The binder covers a surface with two neighboring patches on a glutaredoxin domain-containing protein from Saccharomycetaceae. One presents a proline, a glutamine and aromatic rings, with an aspartate beside them. The other is a polar stretch of helix bearing a histidine and several acidic side chains.

Target sequence: MSTVADYELKAKELISSNKFFQLIANWCPDCQYTNSILTKFDVLQRFKTLDIGDLPKDEQETWRVAFKNVTGSRNLPTIFIDGRIWATETEIHNCEDGNVLPAKFKEAGLL

Starting minibinder sequence: NNNEIKKHIKFEFKLYVNVAGKIRVLVVRASSPEELRKKMEEMRKEIKKELREKGKEEDEEELDEQFKKLLKKTVIRFRRRLRRLLAQ

Structure prediction before any mutation:
């Protein structure tokens, strides 16, 4: 039986078991942007990625509710480092505009 | 020095848009927020025409909502880049 509580346990495991983890959906333009940045810096492969975009819509919503309950965020994308929310699209954009992406990635242990 | 910088400013933005289920990357180059608004409106109209021609009129409203959000965010980004450039 798959309940919201089951998804919450899976979300906790994903976040705690992977130093670099992200929640995305392939239909989300913000997710495409952040993935393009991760690809540009050759660090995308370091991430465990949960892409919910091809799942049934009800299951996508259940995942988003689960992440909201566990972490406080249902945002797409949400990037986690060391079990904590590290960034969303807005922070990545701001860092790009400010030319500080290399420094931000270095602080995170990605570079 | 600022007047010379403003005279030659042109910023480029990559915009990611979901068009009828597919992500499309659009590139806009603009020297002012007004030019940015004009070019983005032209892009929106062209894509809406494309949707109508393909019989996908139901996707027009989602496109309009995306462009409204993108324009607001991109104007803010334009102004932020300009302020940083002028502060150097």
């Amino acid at each position: 039986m798959s309940t919201v509580a089951d998804y919450e346990l899976k979300a906790k495991e994903l976040i705690s078991s992977n130093k670099f983890f992200q929640l995305i959906a392939n239909w989300c333009p913000d997710c495409q942007y952040t993935n393009s940045i991760l690809t540009k810096f050759d660090v995308l492969q370091r991430f465990k990625t949960l892409d919910i975009g091809d799942l049934p819509k009800d299951e996508q919503e259940t995942w988003r509710v689960a992440f909201k309950n566990v972490t406080g965020s249902r945002n797409l994308p949400t990037i986690f480092i060391d079990g904590r929310i590290w960034a969303t699209e807005t922070e990545i954009h701001n860092c790009e505009d400010g030319n500080v992406l290399p420094a931000k990635f270095k602080e995170a242990g990605l570079l | 020095n600022n007047n010379e910088i403003k005279k030659h400013i042109k910023f480029e933005f990559k915009l990611y848009v979901n068009v009828a289920g597919k992500i499309r990357v659009l590139v806009v180059r603009a020297s002012s927020p007004e030019e940015l608004r004009k070019k983005m409106e032209e892009m929106r109209k062209e894509i809406k025409k494309e949707l109508r021609e393909k019989g996908k009129e139901e996707d027009e409203e989602e496109l309009d909502e995306q462009f409204k959000k993108l324009l607001k965010k991109t104007v803010i980004r334009f102004r932020r880049r300009l302020r940083r450039l002028l502060a150097q």

The structures described here are computed, and every effect on binding is judged from those models rather than measured.

At the start, the binder's strands set Tyr16 and Ile23 against target Pro29 and Gln32, while binder Asn18 hydrogen-bonds to the backbone of target Trp27. The binder's third helix runs lysines and arginines past target Asp30, Glu89, His93, Asn94, Asp97 and Gly98. Each mutant is made from, and compared with, the best binder so far, called the template.

What comes of changing valine 17 to phenylalanine, at a spot on the binder's first strand that only grazes target Pro29?

Predicted binding stays about the same, and the template keeps its valine. The phenylalanine also just brushes Pro29, so its extra bulk seems to find no useful surface.

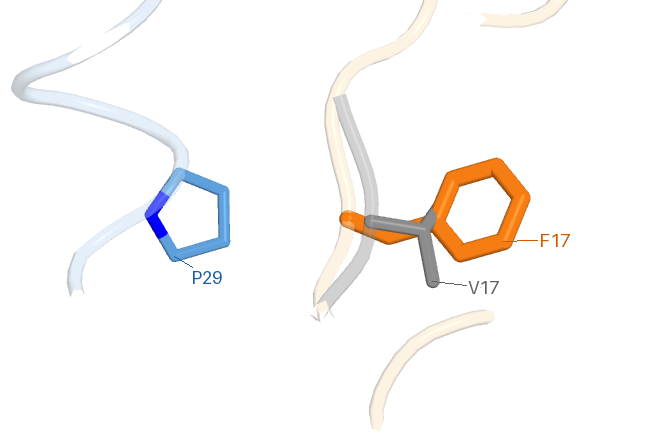
Valine 17 to phenylalanine beside target Pro29, with the old side chain gray, the new one orange and the target blue. Only one of the repeated predictions is pictured each time, with dashes for its possible hydrogen bonds; the description keeps to bonds found in a majority of the models.

Binder Ile23, on the second strand, rests against target Pro29 and Gln32. What is the effect of changing isoleucine 23 to glutamate?

The change is predicted to destabilize the complex and is dropped. The mutant has no reliable modelled placement, so its contacts are unknown. A plausible cost is that a carboxylate must shed water to lie against a proline ring, which offers no charge in return.

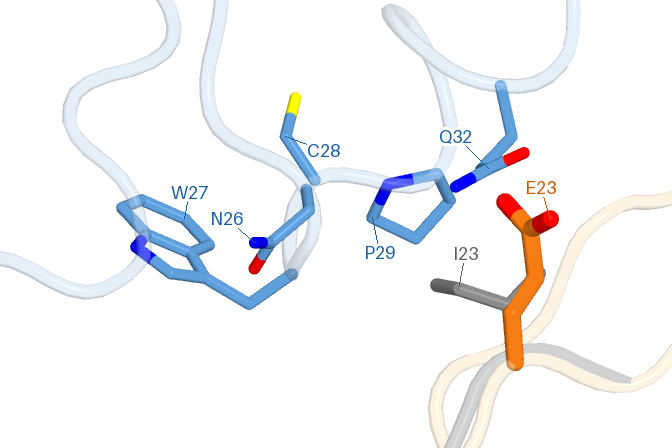
Isoleucine 23 to glutamate, overlaid on the template's pose near target Pro29 and Gln32.

How does the same contact with target Pro29 and Gln32 respond to changing isoleucine 23 to histidine?

This is expected to make little difference, and isoleucine stays. Histidine lies against target Trp27 and Gln32 and hydrogen-bonds to the backbone of target Asn26, but it gives up the packing on Pro29, and binder Asn18 loses its bond to Trp27. The gains and losses may cancel.

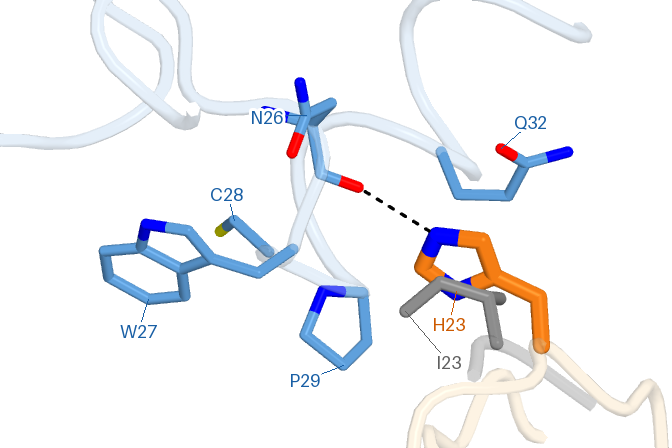
Isoleucine 23 to histidine, with target Asn26, Trp27, Pro29 and Gln32.

On the binder's third helix, Arg80 hydrogen-bonds to target Asn94. What follows from changing arginine 80 to tyrosine?

The change is predicted to boost binding, and this mutant becomes the template. Tyrosine trades the hydrogen bond for packing against target Asp97. A fairly rigid ring may cover this surface at less cost than holding a flexible arginine still.

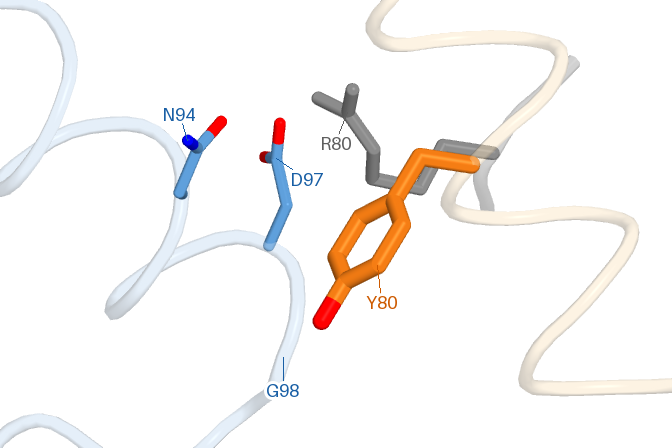
Arginine 80 to tyrosine, with target Asn94, Asp97 and Gly98.

Binder Arg77 and Arg81 both lie against target Asp97 and form salt bridges with it, and Arg77 also packs and hydrogen-bonds with target His93. What happens on changing arginine 77 to methionine and arginine 81 to lysine?

Together they are predicted to destabilize the complex severely, so the template stands. No dependable bound arrangement emerges. Methionine cannot supply arginine's charge or donate its hydrogen bonds, which is a likely cause, though the lysine may contribute.

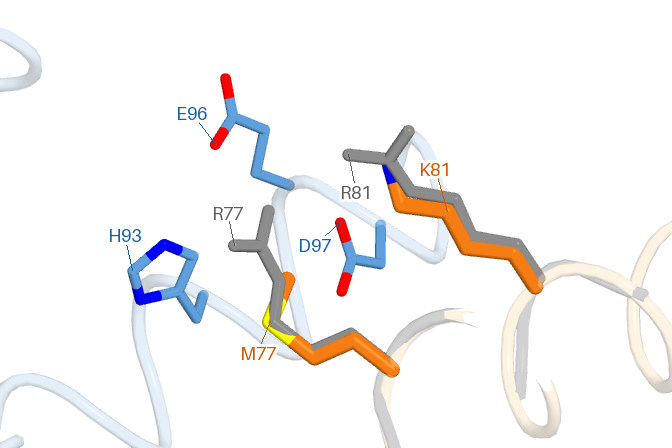
Arginine 77 to methionine and arginine 81 to lysine, overlaid on the template's pose near target His93, Glu96 and Asp97.

What about isoleucine 23 to valine, at the contact with target Pro29 and Gln32, combined with arginine 77 to lysine, at the contact with target His93 and Asp97?

The pair is expected to hurt greatly and is discarded. The binder cannot be placed with confidence, although both changes look conservative. Valine has less reach, and lysine keeps the charge without arginine's broad, flat hydrogen-bonding group. Either loss could matter.

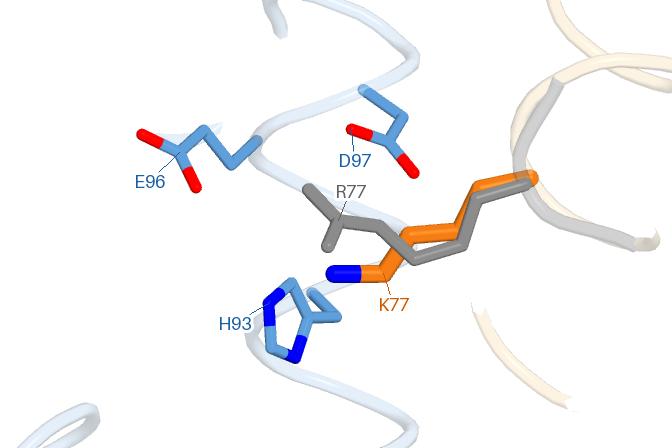
Arginine 77 to lysine, overlaid on the template's pose near target His93, Glu96 and Asp97.

Binder Lys73 forms salt bridges with target Asp30 and Glu89, while binder Tyr80 leans on target Asp97. How does a mutant fare with lysine 73 to proline and tyrosine 80 to lysine?

These changes are predicted to diminish binding sharply, and neither is kept. There is no trustworthy model of the new contacts. Proline is the stronger suspect, since it removes a bridging charge and tends to break helices, but its effect is not separated from the loss of the ring.

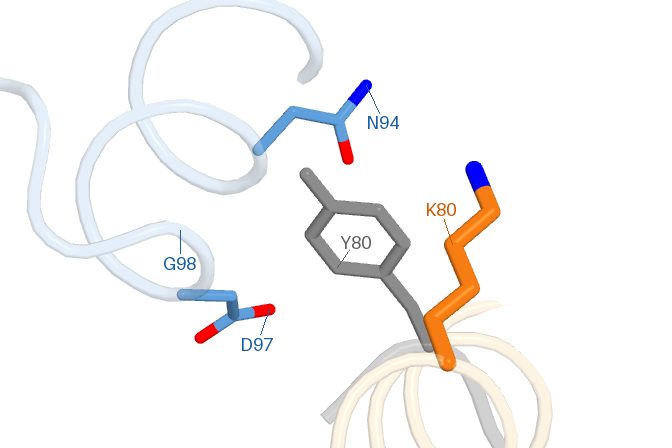
Tyrosine 80 to lysine, overlaid on the template's pose near target Asn94, Asp97 and Gly98.

Phe11, on the binder's first strand, has no lasting contact with the target. What results from phenylalanine 11 to leucine together with tyrosine 80 to arginine, which replaces the ring on target Asp97?

The predicted stability of the complex is roughly unchanged, and so the template remains. Leu11 makes no steady contact either, and Arg80 regains its hydrogen bond to target Asn94. The contacts do not explain why undoing the earlier gain costs so little alongside the leucine.

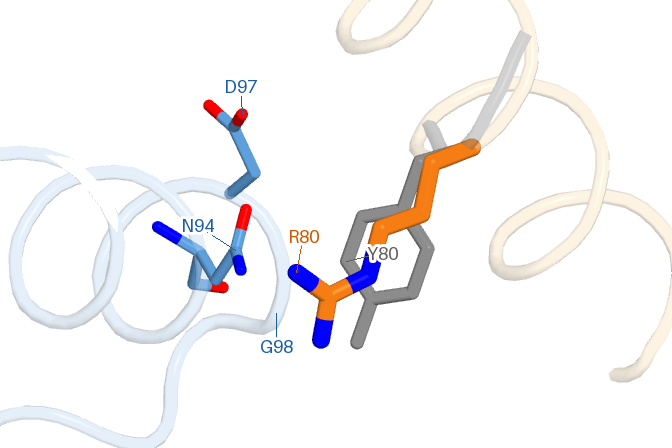
Tyrosine 80 to arginine, with target Asn94, Asp97 and Gly98.

Binder Tyr16 nestles against target Pro29, Gln32 and Tyr33 and hydrogen-bonds to target Ser36. Binder Arg84 rests on target Gly98 and bonds to its backbone. What do tyrosine 16 to phenylalanine and arginine 84 to methionine do?

They are expected neither to help nor to hurt, and are not adopted. Phe16 preserves the ring's packing, while Met84 only skims Gly98. Both hydrogen bonds disappear, which suggests that neither is essential.

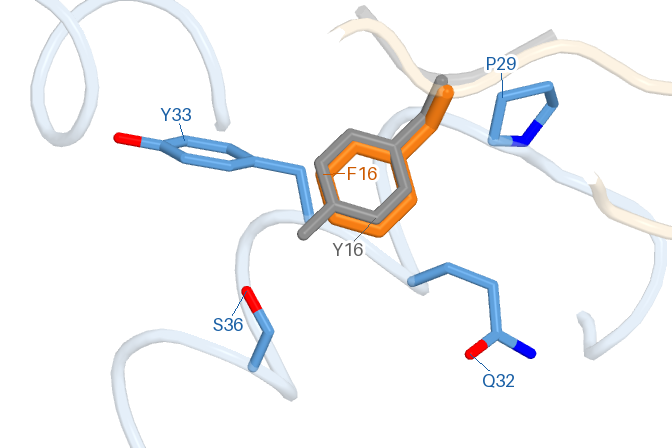
Tyrosine 16 to phenylalanine, with target Pro29, Gln32, Tyr33 and Ser36.

What if the changes are lysine 73 to arginine, at the salt bridges to target Asp30 and Glu89, and arginine 84 to isoleucine, at the contact with target Gly98?

This combination is predicted to stabilize the complex greatly, and both changes enter the template. Arg73 keeps the salt bridges and adds packing against Glu89, whereas Ile84 only brushes target Asp97 and Gly98. Arginine's wider charged group may span the acids more comfortably, though isoleucine could share the credit.

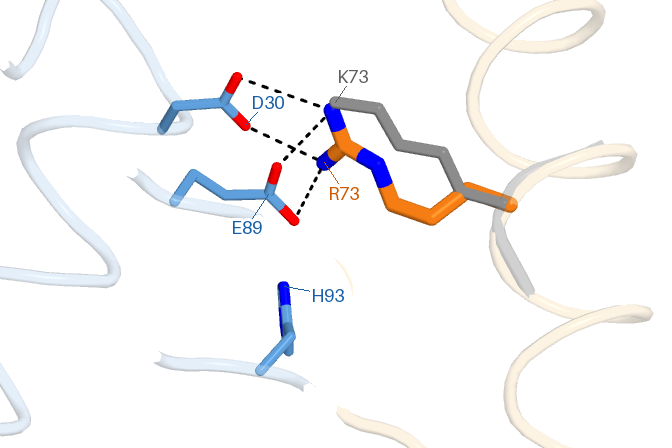
Lysine 73 to arginine, with target Asp30, Glu89 and His93.

Lys6, on the binder's first helix, makes no steady target contact, and binder Val17 lightly touches target Pro29. Where do lysine 6 to leucine and valine 17 to leucine lead?

They are predicted to diminish binding greatly and are left behind. The mutant's placement is uncertain, and the sparse original contacts do not explain the loss. An effect on the binder's own fold is possible.

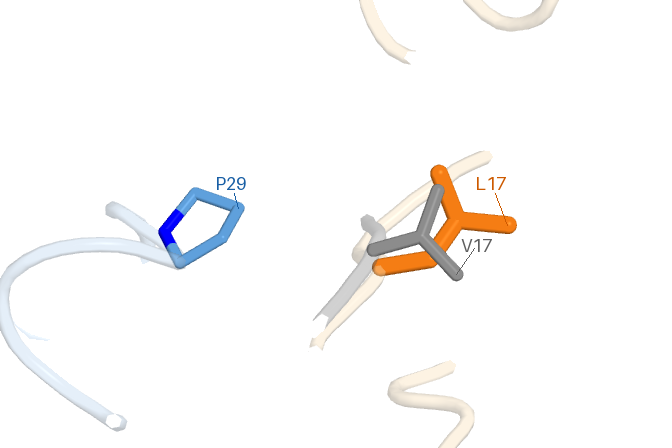
Valine 17 to leucine, beside target Pro29.

With binder Ile23 still on target Pro29 and Gln32, and binder Arg77 on target His93 and Asp97, what is the result of isoleucine 23 to tyrosine plus arginine 77 to lysine?

The two are expected to hurt badly, and the template is retained. No convincing bound pose is found. Both mutants carrying Lys77 fare poorly, hinting that charge alone is insufficient there, but each also alters binder position 23.

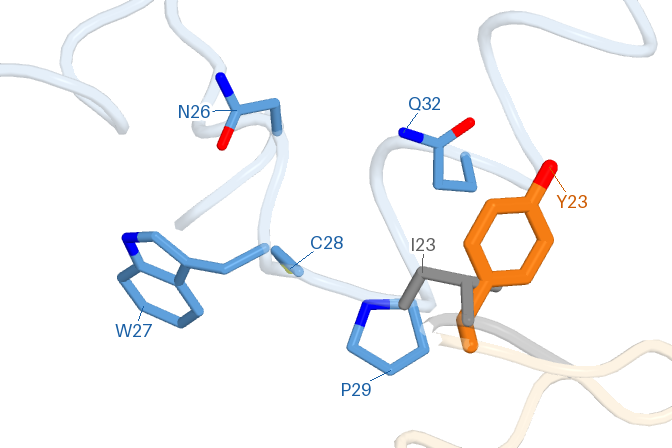
Isoleucine 23 to tyrosine, overlaid on the template's pose near target Trp27, Pro29 and Gln32.

How does the complex take arginine 77 to tyrosine, facing target His93 and Asp97, along with tyrosine 80 to tryptophan, also facing Asp97?

The changes are predicted to destabilize it strongly and are set aside. The new contacts cannot be read reliably. Tyrosine cannot replace the salt bridge, and two bulky rings about a helical turn apart may also crowd each other.

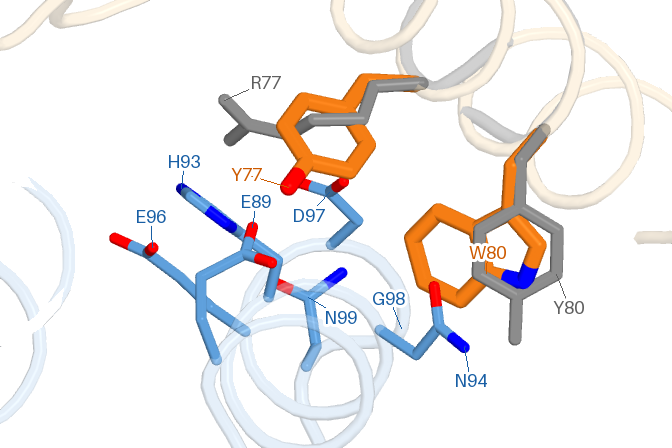
Arginine 77 to tyrosine and tyrosine 80 to tryptophan, overlaid on the template's pose near target His93, Asn94 and Asp97.

On the binder's third helix, Glu60 has no regular target partner, while Arg73 pairs with target Asp30 and Glu89 and lies against the latter. What comes of glutamate 60 to leucine and arginine 73 to lysine?

The pair is predicted to diminish binding and is not carried forward. Leu60 gains no steady contact, and Lys73 holds the salt bridges but loses the packing on Glu89. This supports a preference for arginine here, although a cost from the leucine cannot be excluded.

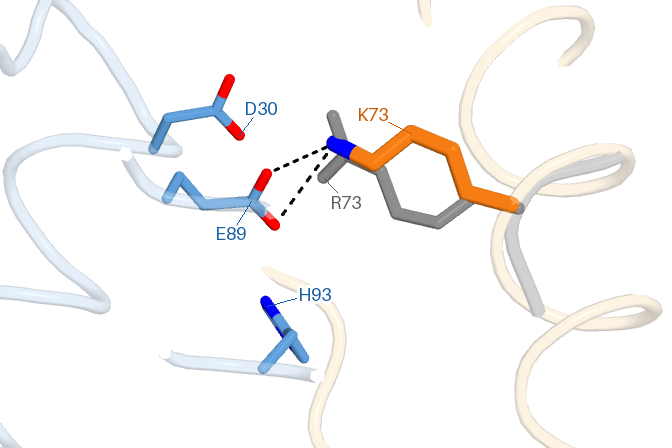
Arginine 73 to lysine, with target Asp30, Glu89 and His93.

Binder Tyr16 sits on target Pro29, Gln32 and Tyr33 and bonds to target Ser36, whereas Lys22 on the binder's second strand lacks a steady contact. What is the effect of tyrosine 16 to tryptophan with lysine 22 to glutamate?

They are expected to help, and the mutant becomes the template. Trp16 packs against the same residues without the bond to Ser36, and Glu22 finds no lasting partner on the target. The larger ring may cover the patch more fully, but an indirect effect of the charge reversal is also possible.

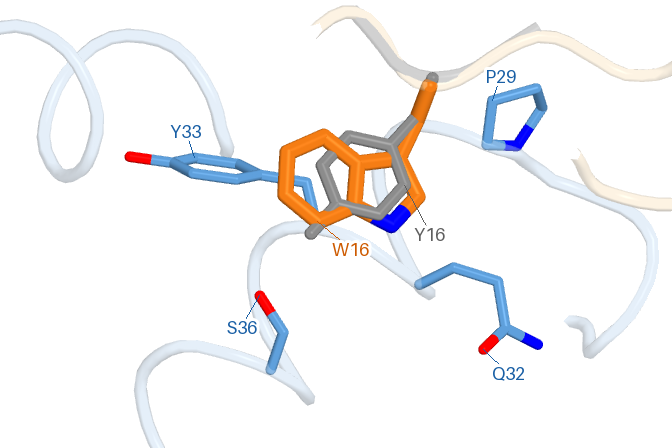
Tyrosine 16 to tryptophan, with target Pro29, Gln32, Tyr33 and Ser36.

What does valine 75 to isoleucine do, at a site on the binder's third helix with no persistent target contact?

Computed binding is essentially unaltered, so valine stays. Isoleucine does not engage the target either, and the binder presumably accommodates the extra carbon.

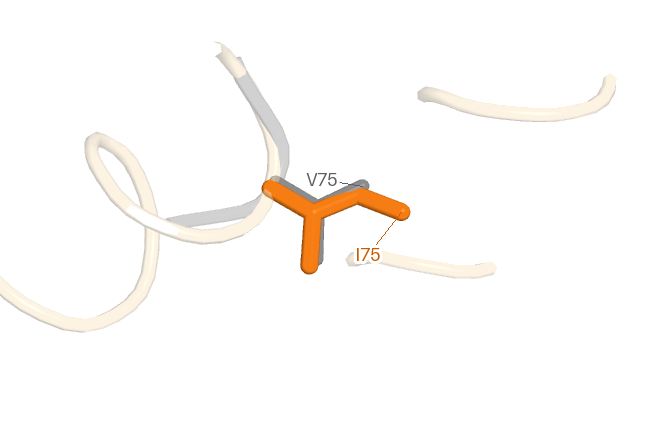
Valine 75 to isoleucine, with no target residue near enough to be drawn.

Binder Trp16 covers target Pro29, Gln32 and Tyr33, and binder Arg77 engages target His93 and Asp97. What follows from tryptophan 16 to leucine and arginine 77 to histidine?

These changes are predicted to destabilize the complex severely, and both are rejected. The model gives no assured position for the binder. Leucine lacks a broad aromatic face, and histidine is shorter than arginine and mostly uncharged, so both patches may suffer.

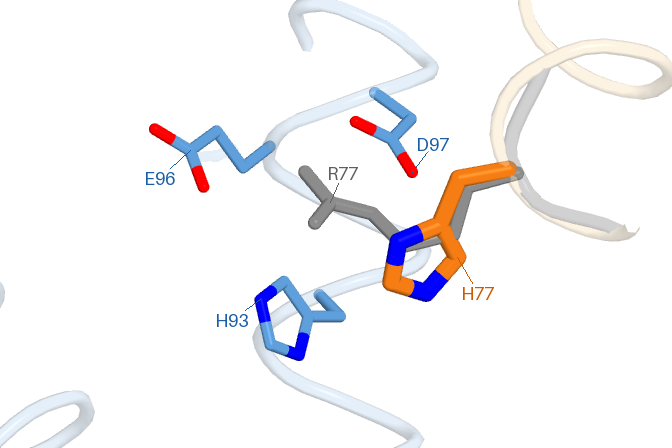
Arginine 77 to histidine, overlaid on the template's pose near target His93, Glu96 and Asp97.

The best design overall carries tyrosine 16 to tryptophan, lysine 22 to glutamate, lysine 73 to arginine, arginine 80 to tyrosine and arginine 84 to isoleucine. Together these are predicted to boost binding greatly over the start, with a confidently modelled interface.

Final sequence: NNNEIKKHIKFEFKLWVNVAGEIRVLVVRASSPEELRKKMEEMRKEIKKELREKGKEEDEEELDEQFKKLLKRTVIRFRYRLRILLAQ

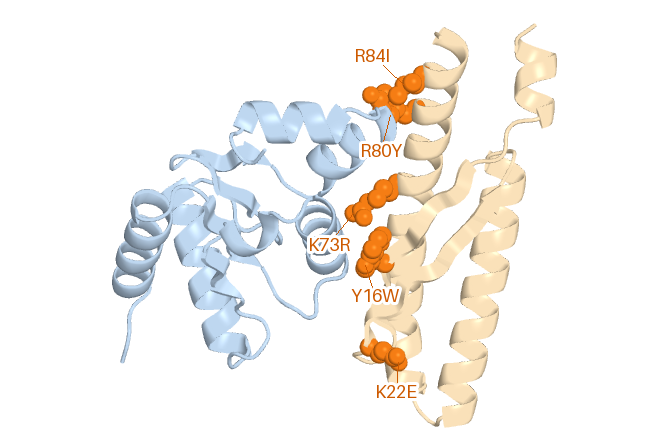
The whole final complex, with the target pale blue, the binder pale orange and the side chains that differ from the start as orange spheres.

On the binder's strands, the predictions favor an aromatic ring at position 16 over target Pro29, Gln32 and Tyr33, with tryptophan in the best design. Binder Asn18 supplies a hydrogen bond to the backbone of target Trp27. Binder position 23 suits isoleucine and tolerates histidine, while glutamate is disfavored.

Along the third helix, they favor positive side chains matched to the target's acids: binder Lys69 with target Asp30, Arg73 with target Asp30 and Glu89, Arg77 with target Asp97 and neighboring His93, and Arg81 with target Asp97. Tyrosine suits binder position 80, though arginine remains workable, and the hydrogen bonds to target Ser36, Asn94 and Gly98 appear dispensable.

The predictions argue most consistently against replacing binder Arg77. Every mutant lacking it is expected to bind far more poorly, even with lysine there, although each carries a second change. They also counsel against proline within the third helix, and against assuming that positions with little target contact, such as binder 6 and 17, can be changed together freely.